# Nanobody design against a bacterial GST N-terminal domain-containing protein

The starting design was a 117-residue nanobody (VHH), placed against a mostly helical surface near the C-terminus of its target, a bacterial GST N-terminal domain-containing protein. All structures and effects described here were predicted by computer, and binding was never measured.

Target sequence: MRLIGMLDSPYVRRVAISAKCLGVPLEHESVSVFRHFEQFQHINPVVKAPTLVLDDGNVLMDSTLIIDYLEALAAPGKSLMPADLGQRVRSLRLIGLALAACEKSVQIYYERNLRPTEIQHAPWVERVEGQLAAAYGMLEQELEKQPLGTDGNLDQAGITVAVAWSFTNLVVPDQVQGKAFPLISAFTAYAEGLEAFVSTPME

Starting nanobody: QVQLQESGGGLVQPGGSLRLSCAASGSLSDIVLMGWYRQAPGKQRELVAAILSNGTIIYADSVKGRFTISRDNAKNTVYLQMNSLKPEDTAVYYCTALKRKRYKHYWGQGTQVTVSS

Folding the sequences together gives this model.
Amino acid sequence: MRLIGMLDSPYVRRVAISAKCLGVPLEHESVSVFRHFEQFQHINPVVKAPTLVLDDGNVLMDSTLIIDYLEALAAPGKSLMPADLGQRVRSLRLIGLALAACEKSVQIYYERNLRPTEIQHAPWVERVEGQLAAAYGMLEQELEKQPLGTDGNLDQAGITVAVAWSFTNLVVPDQVQGKAFPLISAFTAYAEGLEAFVSTPME
Amino acid sequence: QVQLQESGGGLVQPGGSLRLSCAASGSLSDIVLMGWYRQAPGKQRELVAAILSNGTIIYADSVKGRFTISRDNAKNTVYLQMNSLKPEDTAVYYCTALKRKRYKHYWGQGTQVTVSS
Repeated sequence: MRLIGMLDSPYVRRVAISAKCLGVPLEHESVSVFRHFEQFQHINPVVKAPTLVLDDGNVLMDSTLIIDYLEALAAPGKSLMPADLGQRVRSLRLIGLALAACEKSVQIYYERNLRPTEIQHAPWVERVEGQLAAAYGMLEQELEKQPLGTDGNLDQAGITVAVAWSFTNLVVPDQVQGKAFPLISAFTAYAEGLEAFVSTPME
Repeated sequence: QVQLQESGGGLVQPGGSLRLSCAASGSLSDIVLMGWYRQAPGKQRELVAAILSNGTIIYADSVKGRFTISRDNAKNTVYLQMNSLKPEDTAVYYCTALKRKRYKHYWGQGTQVTVSS
């Protein structure tokens, strides 16, 4: 199976890390939706990263849908999602907040870096910045109630939270600089030292 | 941009002690974590102990109560005091520093710790 996209995308990176944690082998091809548009279009005409090309030629996209497929391939006992329904609801809640933080980080980055200054929309950017702060604020509150484990066992919530935080620090560091998100920051620092993260850098 | 130099490894009997040191040099701005990971033959690299820039300390469960991490900010050095050493502590111990911008770990060359009778 071939994973298509750049690892500086949080969605591509979370798939790559999840596959390593699930023990599902992937071949990664670093293809940019911007710099390599025609190459990506030949693989997937929708030009959306991540794209997973299966050995039979089927094409999957959307990081959450790809991870659902990888979960089905994983050996018993390898799932990154809790079996207990209450813990699963919490895991889904954390993942949703982290993915929203990824989306808002991308929206701010695109507005600042891909739009001419004269057509940038300051009130819209301020709204998106508020949404990003709310997502991380709610994440921090959830970690105050129940921390993400630092015992070497990664789950999907841990992967997605750490990937999101690392991505926000990469593309819009001012949004989190000097902010009081110590639990997210501490967890991400821990996670980034684990083999699945070290071998999957945002490059 | 960050160079890390470990020292203090060696051969020790079970129940013994060692003190590891790691001196950091180069571009030291934006370091958010310094610490120790280890890798035994045929195993994946695992956390041993870390200290974050905000003072938070993390230990692996297998070393809690036996190992102590500390920091000398003036010398940009972290220390790992390892007491009550067991044969399962045998590994290469890597010093690491994590920079915020790309969340990139820089690694030392490693120092061998061998616990054997």

Numbering is sequential along each chain, with no antibody scheme applied. Every residue mentioned from position 165 upward belongs to the target, and all others to the nanobody.

CDR3 supplied much of the starting interface. Tyr103 lay among the target's Trp165, Ser166, Asn169, Thr188 and Glu192, while His105 hydrogen-bonded to the backbone of Glu192 and Gly193. Leu33, Leu52 and Leu98 covered Ala186 and Ala189. From the framework, Tyr37 and Leu47 met Tyr190, and Gln44 reached Glu195. Each trial mutated the baseline, meaning the best design up to that point.

## Trial 1: L33M, L52F and R102G

Leu33 in CDR1 rested on the target's Ala189, and Leu52 in CDR2 on Ala186. Arg102 in CDR3 lay against Leu170 and hydrogen-bonded to the Met202 backbone.

The three mutations seemed to help predicted binding and became the baseline. Met33 only grazed Ala189, but Phe52 covered both alanines, whose small side chains leave room for a ring. Gly102 formed a backbone-to-backbone hydrogen bond with Asn169, perhaps because glycine let the loop settle closer. Tyr37 gained a bond to the Ala189 backbone, and Tyr103 gained one to Ser185 while leaving Glu192. No mutation could be credited individually.

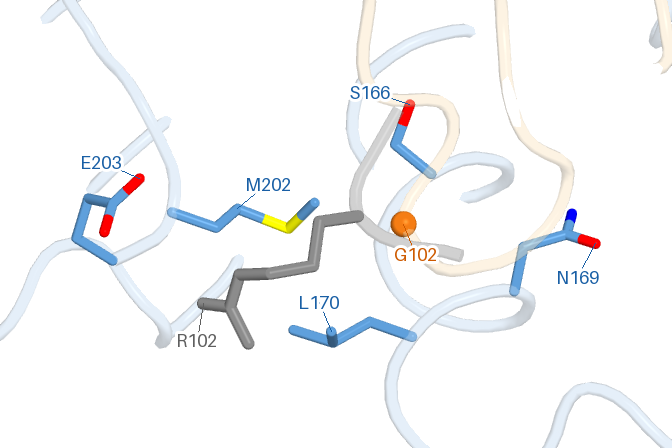
R102G near the target's Asn169, Leu170 and Met202, with the old side chain gray, the new one orange and target residues blue. Dashes in these pictures mark polar contacts in a single prediction; the text counts only contacts that most of the models share.

## Trial 2: L98D, R100S and G102E

In CDR3, Leu98 sat against Ala189, Arg100 hydrogen-bonded to Asn169, and Gly102 bonded to Asn169 through its backbone.

This set seemed to diminish predicted affinity sharply and was discarded. The variant could not be placed reliably on the target. Burying aspartate against an alanine would be costly, and glutamate may have crowded the turn at 102, but the causes were not separated.

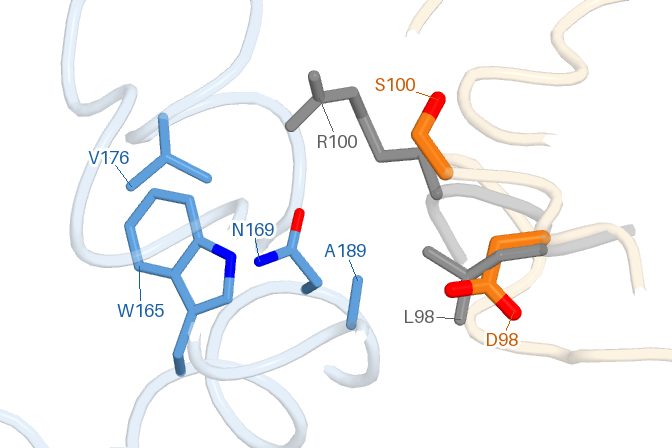
R100S and L98D, overlaid on the earlier design's pose, near Trp165, Asn169 and Ala189.

## Trial 3: R100K and H105F

Arg100 bonded to Asn169. His105, also in CDR3, now hydrogen-bonded to the backbone of Ala189 and Gly193 and lay against Glu192 and Gly193.

Applied to the baseline, the pair strongly disfavored binding in the model and was dropped. No dependable binding geometry emerged. Phenylalanine lacks histidine's hydrogen-bonding ring nitrogens, a plausible cause, although the shorter lysine may have contributed.

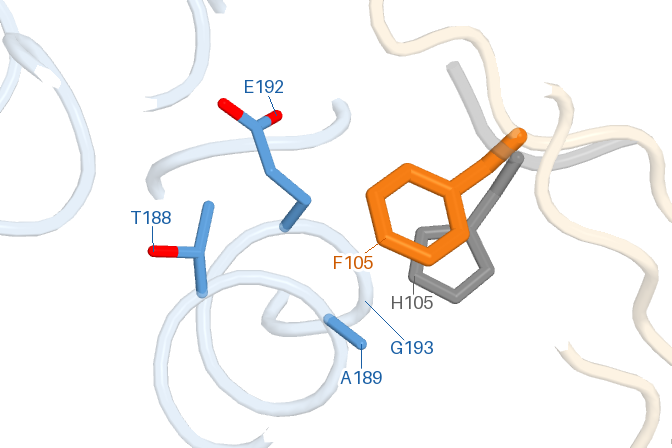
H105F, overlaid on the earlier design's pose, near Ala189, Glu192 and Gly193.

## Trial 4: F52Y and G102S

Phe52 covered Ala186 and Ala189, and Gly102 held its backbone bond to Asn169.

The takeaway was that predicted binding deteriorated severely, so the baseline stood. The variant's placement was uncertain. Both mutations added a hydroxyl group and some bulk, which might suit neither the nonpolar alanine patch nor the close backbone approach at 102.

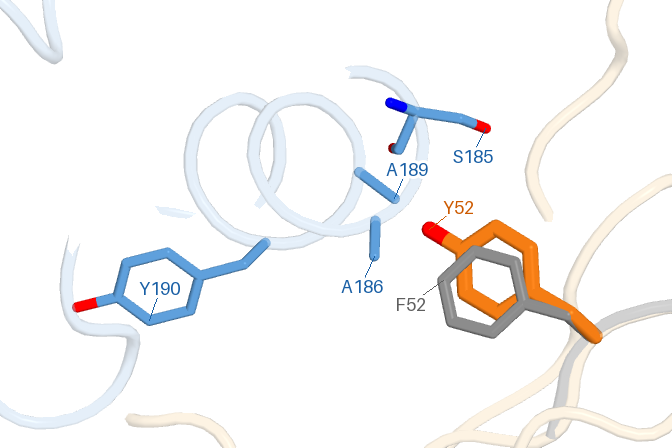
F52Y, overlaid on the earlier design's pose, near Ala186, Ala189 and Tyr190.

## Trial 5: R100Y, Y103F and H105R

Arg100 engaged Asn169, and His105 the backbone around Gly193. Tyr103 hydrogen-bonded to Trp165 and Ser185, nestling against them and against Ser166, Asn169, Thr188 and Ala189.

Next to the baseline, this variant was predicted to bind far worse and was not kept. Its position on the target was unresolved. Removing the hydroxyl at 103 and the compact ring at 105 probably disturbed both polar anchors at once.

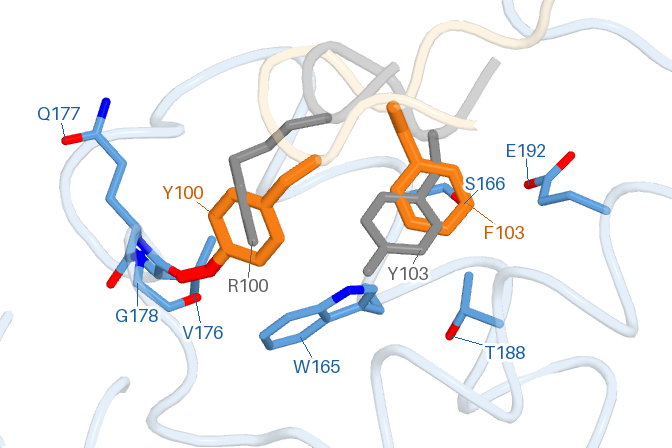
Y103F and R100Y near Trp165, Ser166, Gly178 and Thr188.

## Trial 6: S53D and K101R

Ser53 in CDR2 had no consistent contact with the target. Lys101 in CDR3 only brushed Asn169 and Leu170.

These mutations seemed to help computed binding and were carried forward. Asp53 still had no steady partner, whereas Arg101 settled against Leu170. Arginine's longer reach and flat guanidinium group offered the likelier explanation, though it was not tested alone.

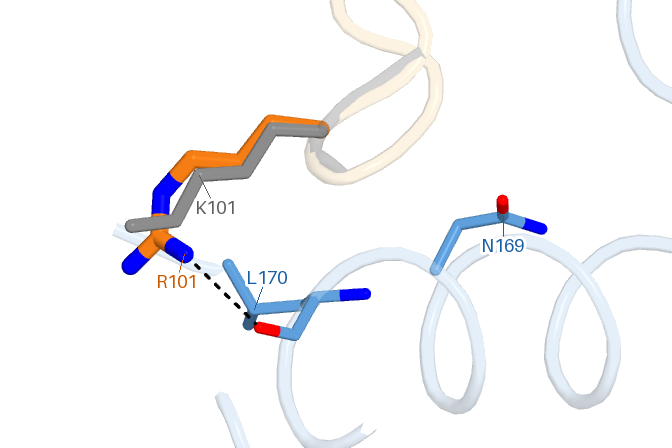
K101R beside the target's Asn169 and Leu170.

## Trial 7: V32I and I58L

Both positions were peripheral: Val32 in CDR1 lightly touched Ser185, and Ile58 in CDR2 lightly touched Ala186.

The pair seemed to enhance predicted affinity and joined the baseline. Ile32 and Leu58 made the same faint contacts as their predecessors, so the interface did not explain the gain.

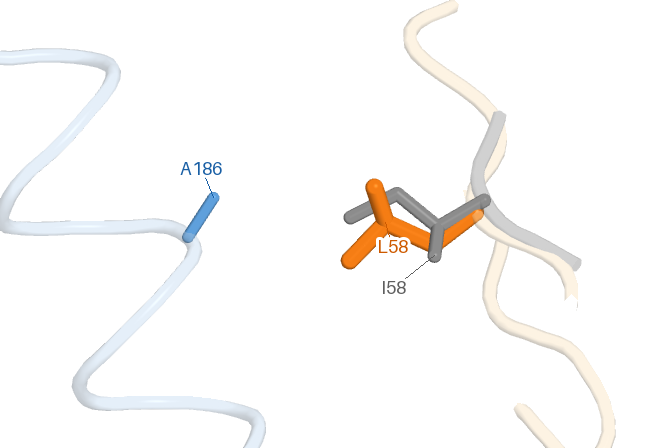
I58L beside the target's Ala186.

## Trial 8: H105N

His105 lay against Glu192 and Gly193, bonding to the backbone of Ala189 and Gly193.

Applied to the baseline, H105N heavily disfavored modelled binding and was rejected. Asn105 bonded to the Glu192 backbone instead and lost the packing. As a lone mutation, it showed that being polar was not enough here. Histidine probably fitted because its flat ring could lie close to the helix at a glycine while also reaching the backbone.

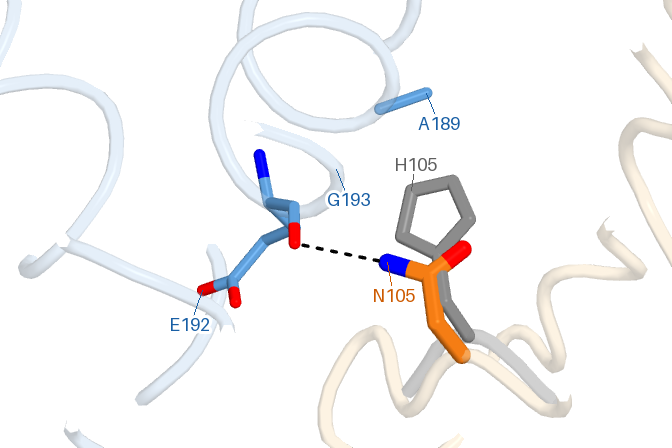
H105N near the target's Ala189, Glu192 and Gly193.

## Trial 9: R100S

By this stage Arg100 had lost its hydrogen bond and merely skimmed Asn169 and Gly178.

Here the takeaway was that predicted binding improved, and Ser100 was retained. Serine kept only a faint contact with Asn169. With no new interaction, the benefit may have come from shedding a long, flexible, charged side chain that did little. The result also suggested that R100S had not been the main problem in trial 2, although the background differed.

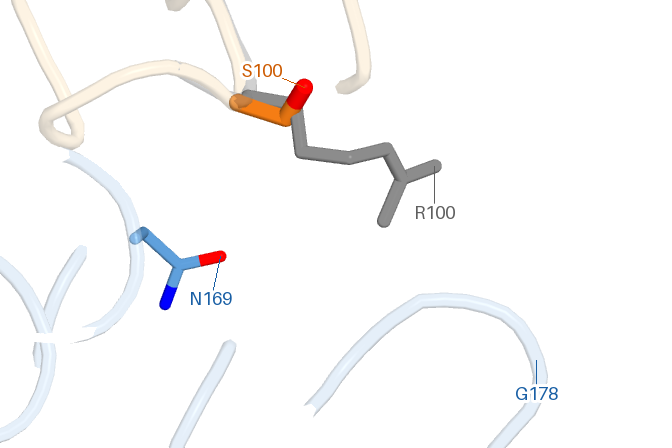
R100S near the target's Asn169 and Gly178.

## Trial 10: M33V and H105N

Met33 made marginal contact with Ala189, while His105 retained its packing and backbone bonds around Gly193.

Compared with the baseline, the variant was expected to bind much worse and was set aside. Val33 remained marginal, and Asn105 again bonded only to the Glu192 backbone. H105N had caused a large loss alone, so it probably accounted for this one too.

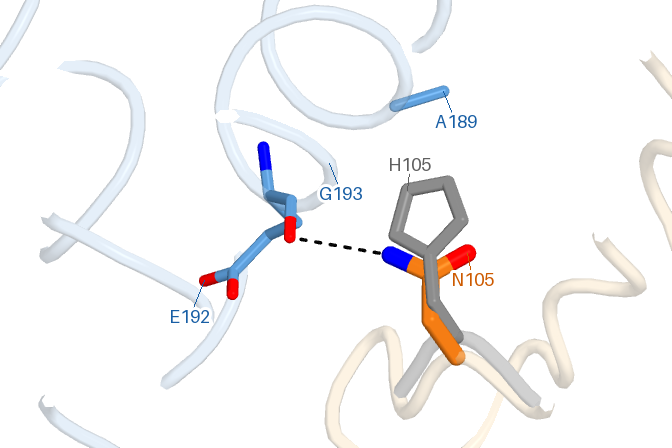
H105N with the target's Ala189, Glu192 and Gly193.

## Trial 11: L58V and R101M

Leu58 grazed Ala186. Arg101 by now donated a hydrogen bond to the Leu170 backbone.

The mutations seemed to hurt predicted binding and were not adopted. The shorter Val58 lost regular contact with the target. Met101 lay against Leu170 but could not supply arginine's hydrogen bond. Either loss could have mattered.

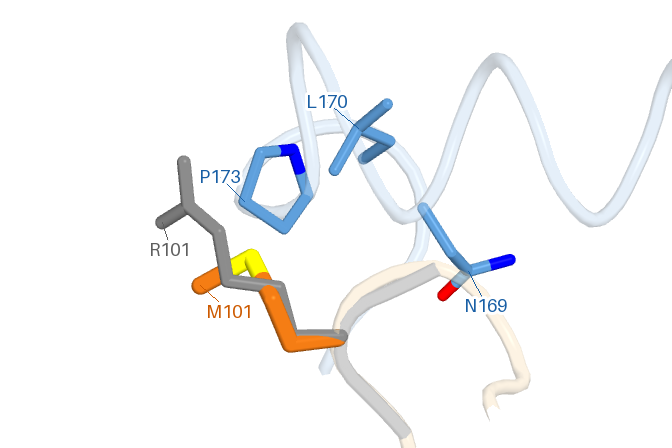
R101M near the target's Asn169, Leu170 and Pro173.

## Trial 12: N54L and R101E

Asn54 in CDR2 just reached Pro182, and Arg101 bonded to the Leu170 backbone.

This pair seemed to diminish computed affinity greatly, leaving the baseline unchanged. Leu54 met Lys179 and Gln44 contacted Glu195, but Glu101 left Leu170 and only brushed Asn169. A carboxylate cannot donate a hydrogen bond to a backbone carbonyl, which may explain the loss, though N54L could have shared the blame.

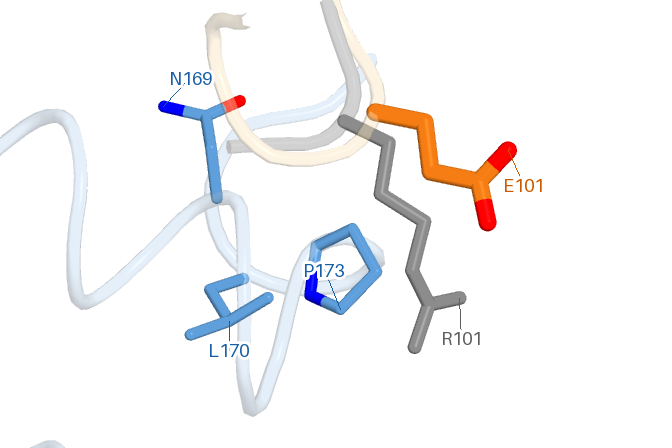
R101E near the target's Asn169, Leu170 and Pro173.

## Trial 13: G102S and Y103S

Gly102 bonded to the Asn169 backbone. Tyr103 filled the space between the helices carrying Trp165 and Ser185, bonding to both residues.

Applied to the baseline, the two serines strongly disfavored predicted binding and were discarded. No trustworthy complex was obtained. Ser103 had a hydroxyl but presumably lacked the reach and bulk to replace tyrosine. The effect of Ser102 could not be separated.

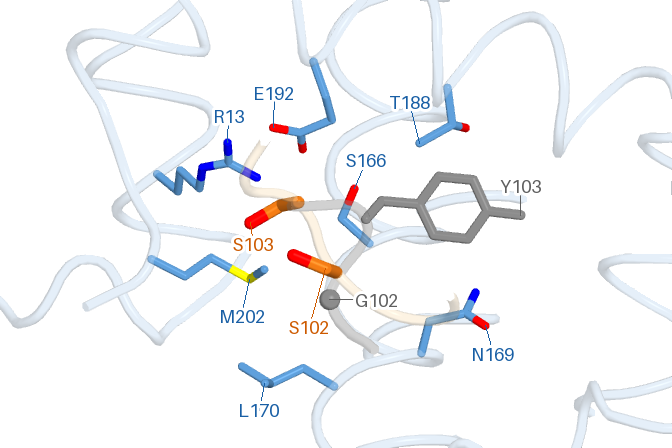
Y103S and G102S, overlaid on the earlier design's pose, near Ser166, Asn169 and Thr188.

## Trial 14: Y103L

Tyr103 bonded to Trp165 and Ser185, and also contacted Ser166, Asn169, Thr188 and Ala189.

The upshot was that modelled binding deteriorated drastically, and tyrosine stayed. This mutation alone left the nanobody without a reliable placement. Leucine offered hydrophobic bulk but neither ring nor hydroxyl. Together with the phenylalanine and serine variants, this suggested that the site needed both.

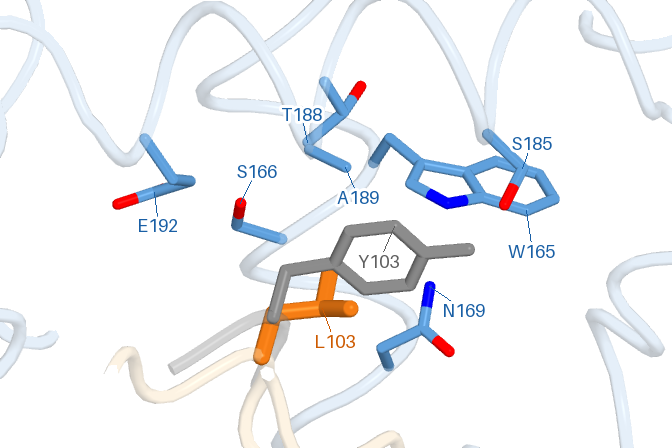
Y103L near the target's Trp165, Asn169, Ser185 and Thr188.

## Trial 15: F52L and S100R

Phe52 spanned Ala186 and Ala189, and Ser100 lightly touched Asn169. Both mutations restored starting residues.

Next to the baseline, the variant was predicted to bind worse and was dropped. Leu52 reached Ala186 but not Ala189, and Arg100 again skimmed Asn169 and Gly178. Undoing the gain of trial 9 could have been enough, so the value of the Phe52 ring remained an inference.

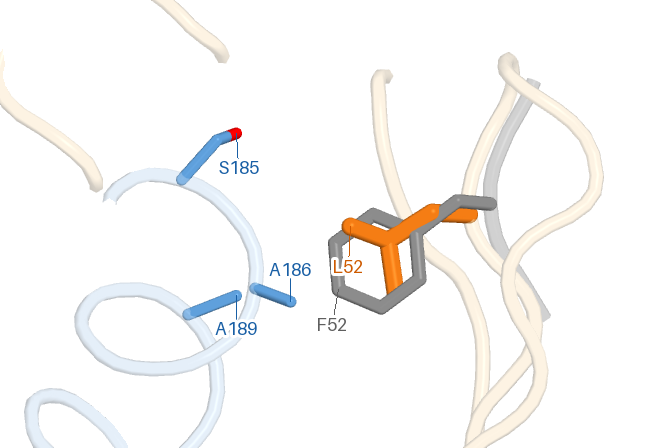
F52L near the target's Ser185, Ala186 and Ala189.

## Trial 16: F52L and Y103I

Phe52 lay over the two alanines, and Tyr103 bridged Trp165 and Ser185.

The mutations seemed to hurt predicted binding badly and were rejected. The model gave no credible arrangement of the complex. Since a variant with Leu52 had stayed in place in trial 15, isoleucine at 103, lacking both ring and hydroxyl, was the likelier cause.

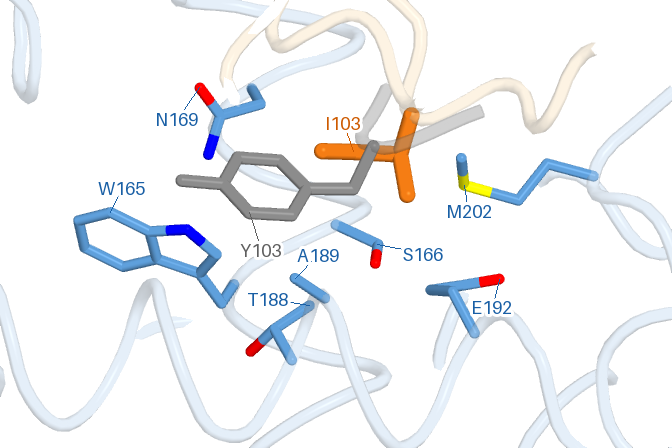
Y103I, overlaid on the earlier design's pose, near Trp165, Asn169 and Thr188.

## Final design

The best design came from trial 9 and carried V32I, L33M, L52F, S53D, I58L, R100S, K101R and R102G. It was predicted to bind far better than the start, with a confidently modelled interface.

Final nanobody: QVQLQESGGGLVQPGGSLRLSCAASGSLSDIIMMGWYRQAPGKQRELVAAIFDNGTILYADSVKGRFTISRDNAKNTVYLQMNSLKPEDTAVYYCTALKSRGYKHYWGQGTQVTVSS

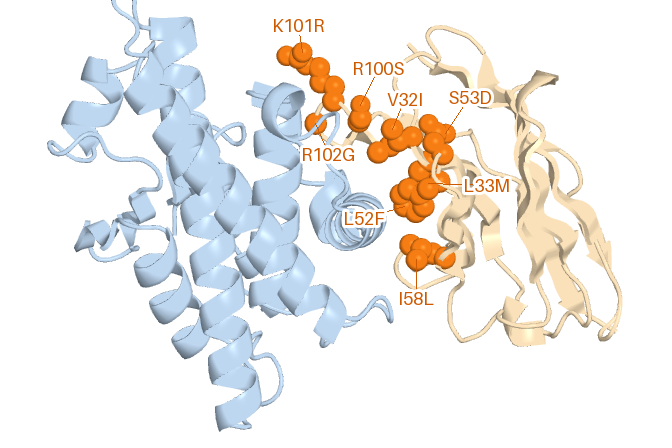
The final complex, with the target pale blue, the nanobody pale orange and side chains that differ from the start as orange spheres.

## What the target wants from a binder

The predictions favor two CDR3 anchors: Tyr103, with its ring and hydroxyl between the target's Trp165 and Ser185, and His105, lying over Glu192 and Gly193 while bonding to the helix backbone. Every variant that replaced either fared far worse, including a single mutation at each.

Nearby, they favor small serine over arginine at 100. With less certainty, since these were never changed alone, they favor arginine at 101 to bond with the Leu170 backbone and glycine at 102 to approach Asn169.

The target's Ala186 and Ala189 appear to want nonpolar cover, supplied by Phe52 and Leu98. The framework completes the interface: Tyr37 bonds to the backbone of Ala189 and Tyr190, Leu47 rests against Tyr190, and Trp107 meets Gly193 and Val198. These three were never varied.

Above all, the predictions argue against replacing Tyr103 or His105. On the weaker evidence of combined mutations, they also discourage acidic residues at 98 and 101, a side chain at 102, and a hydroxyl on the ring at 52.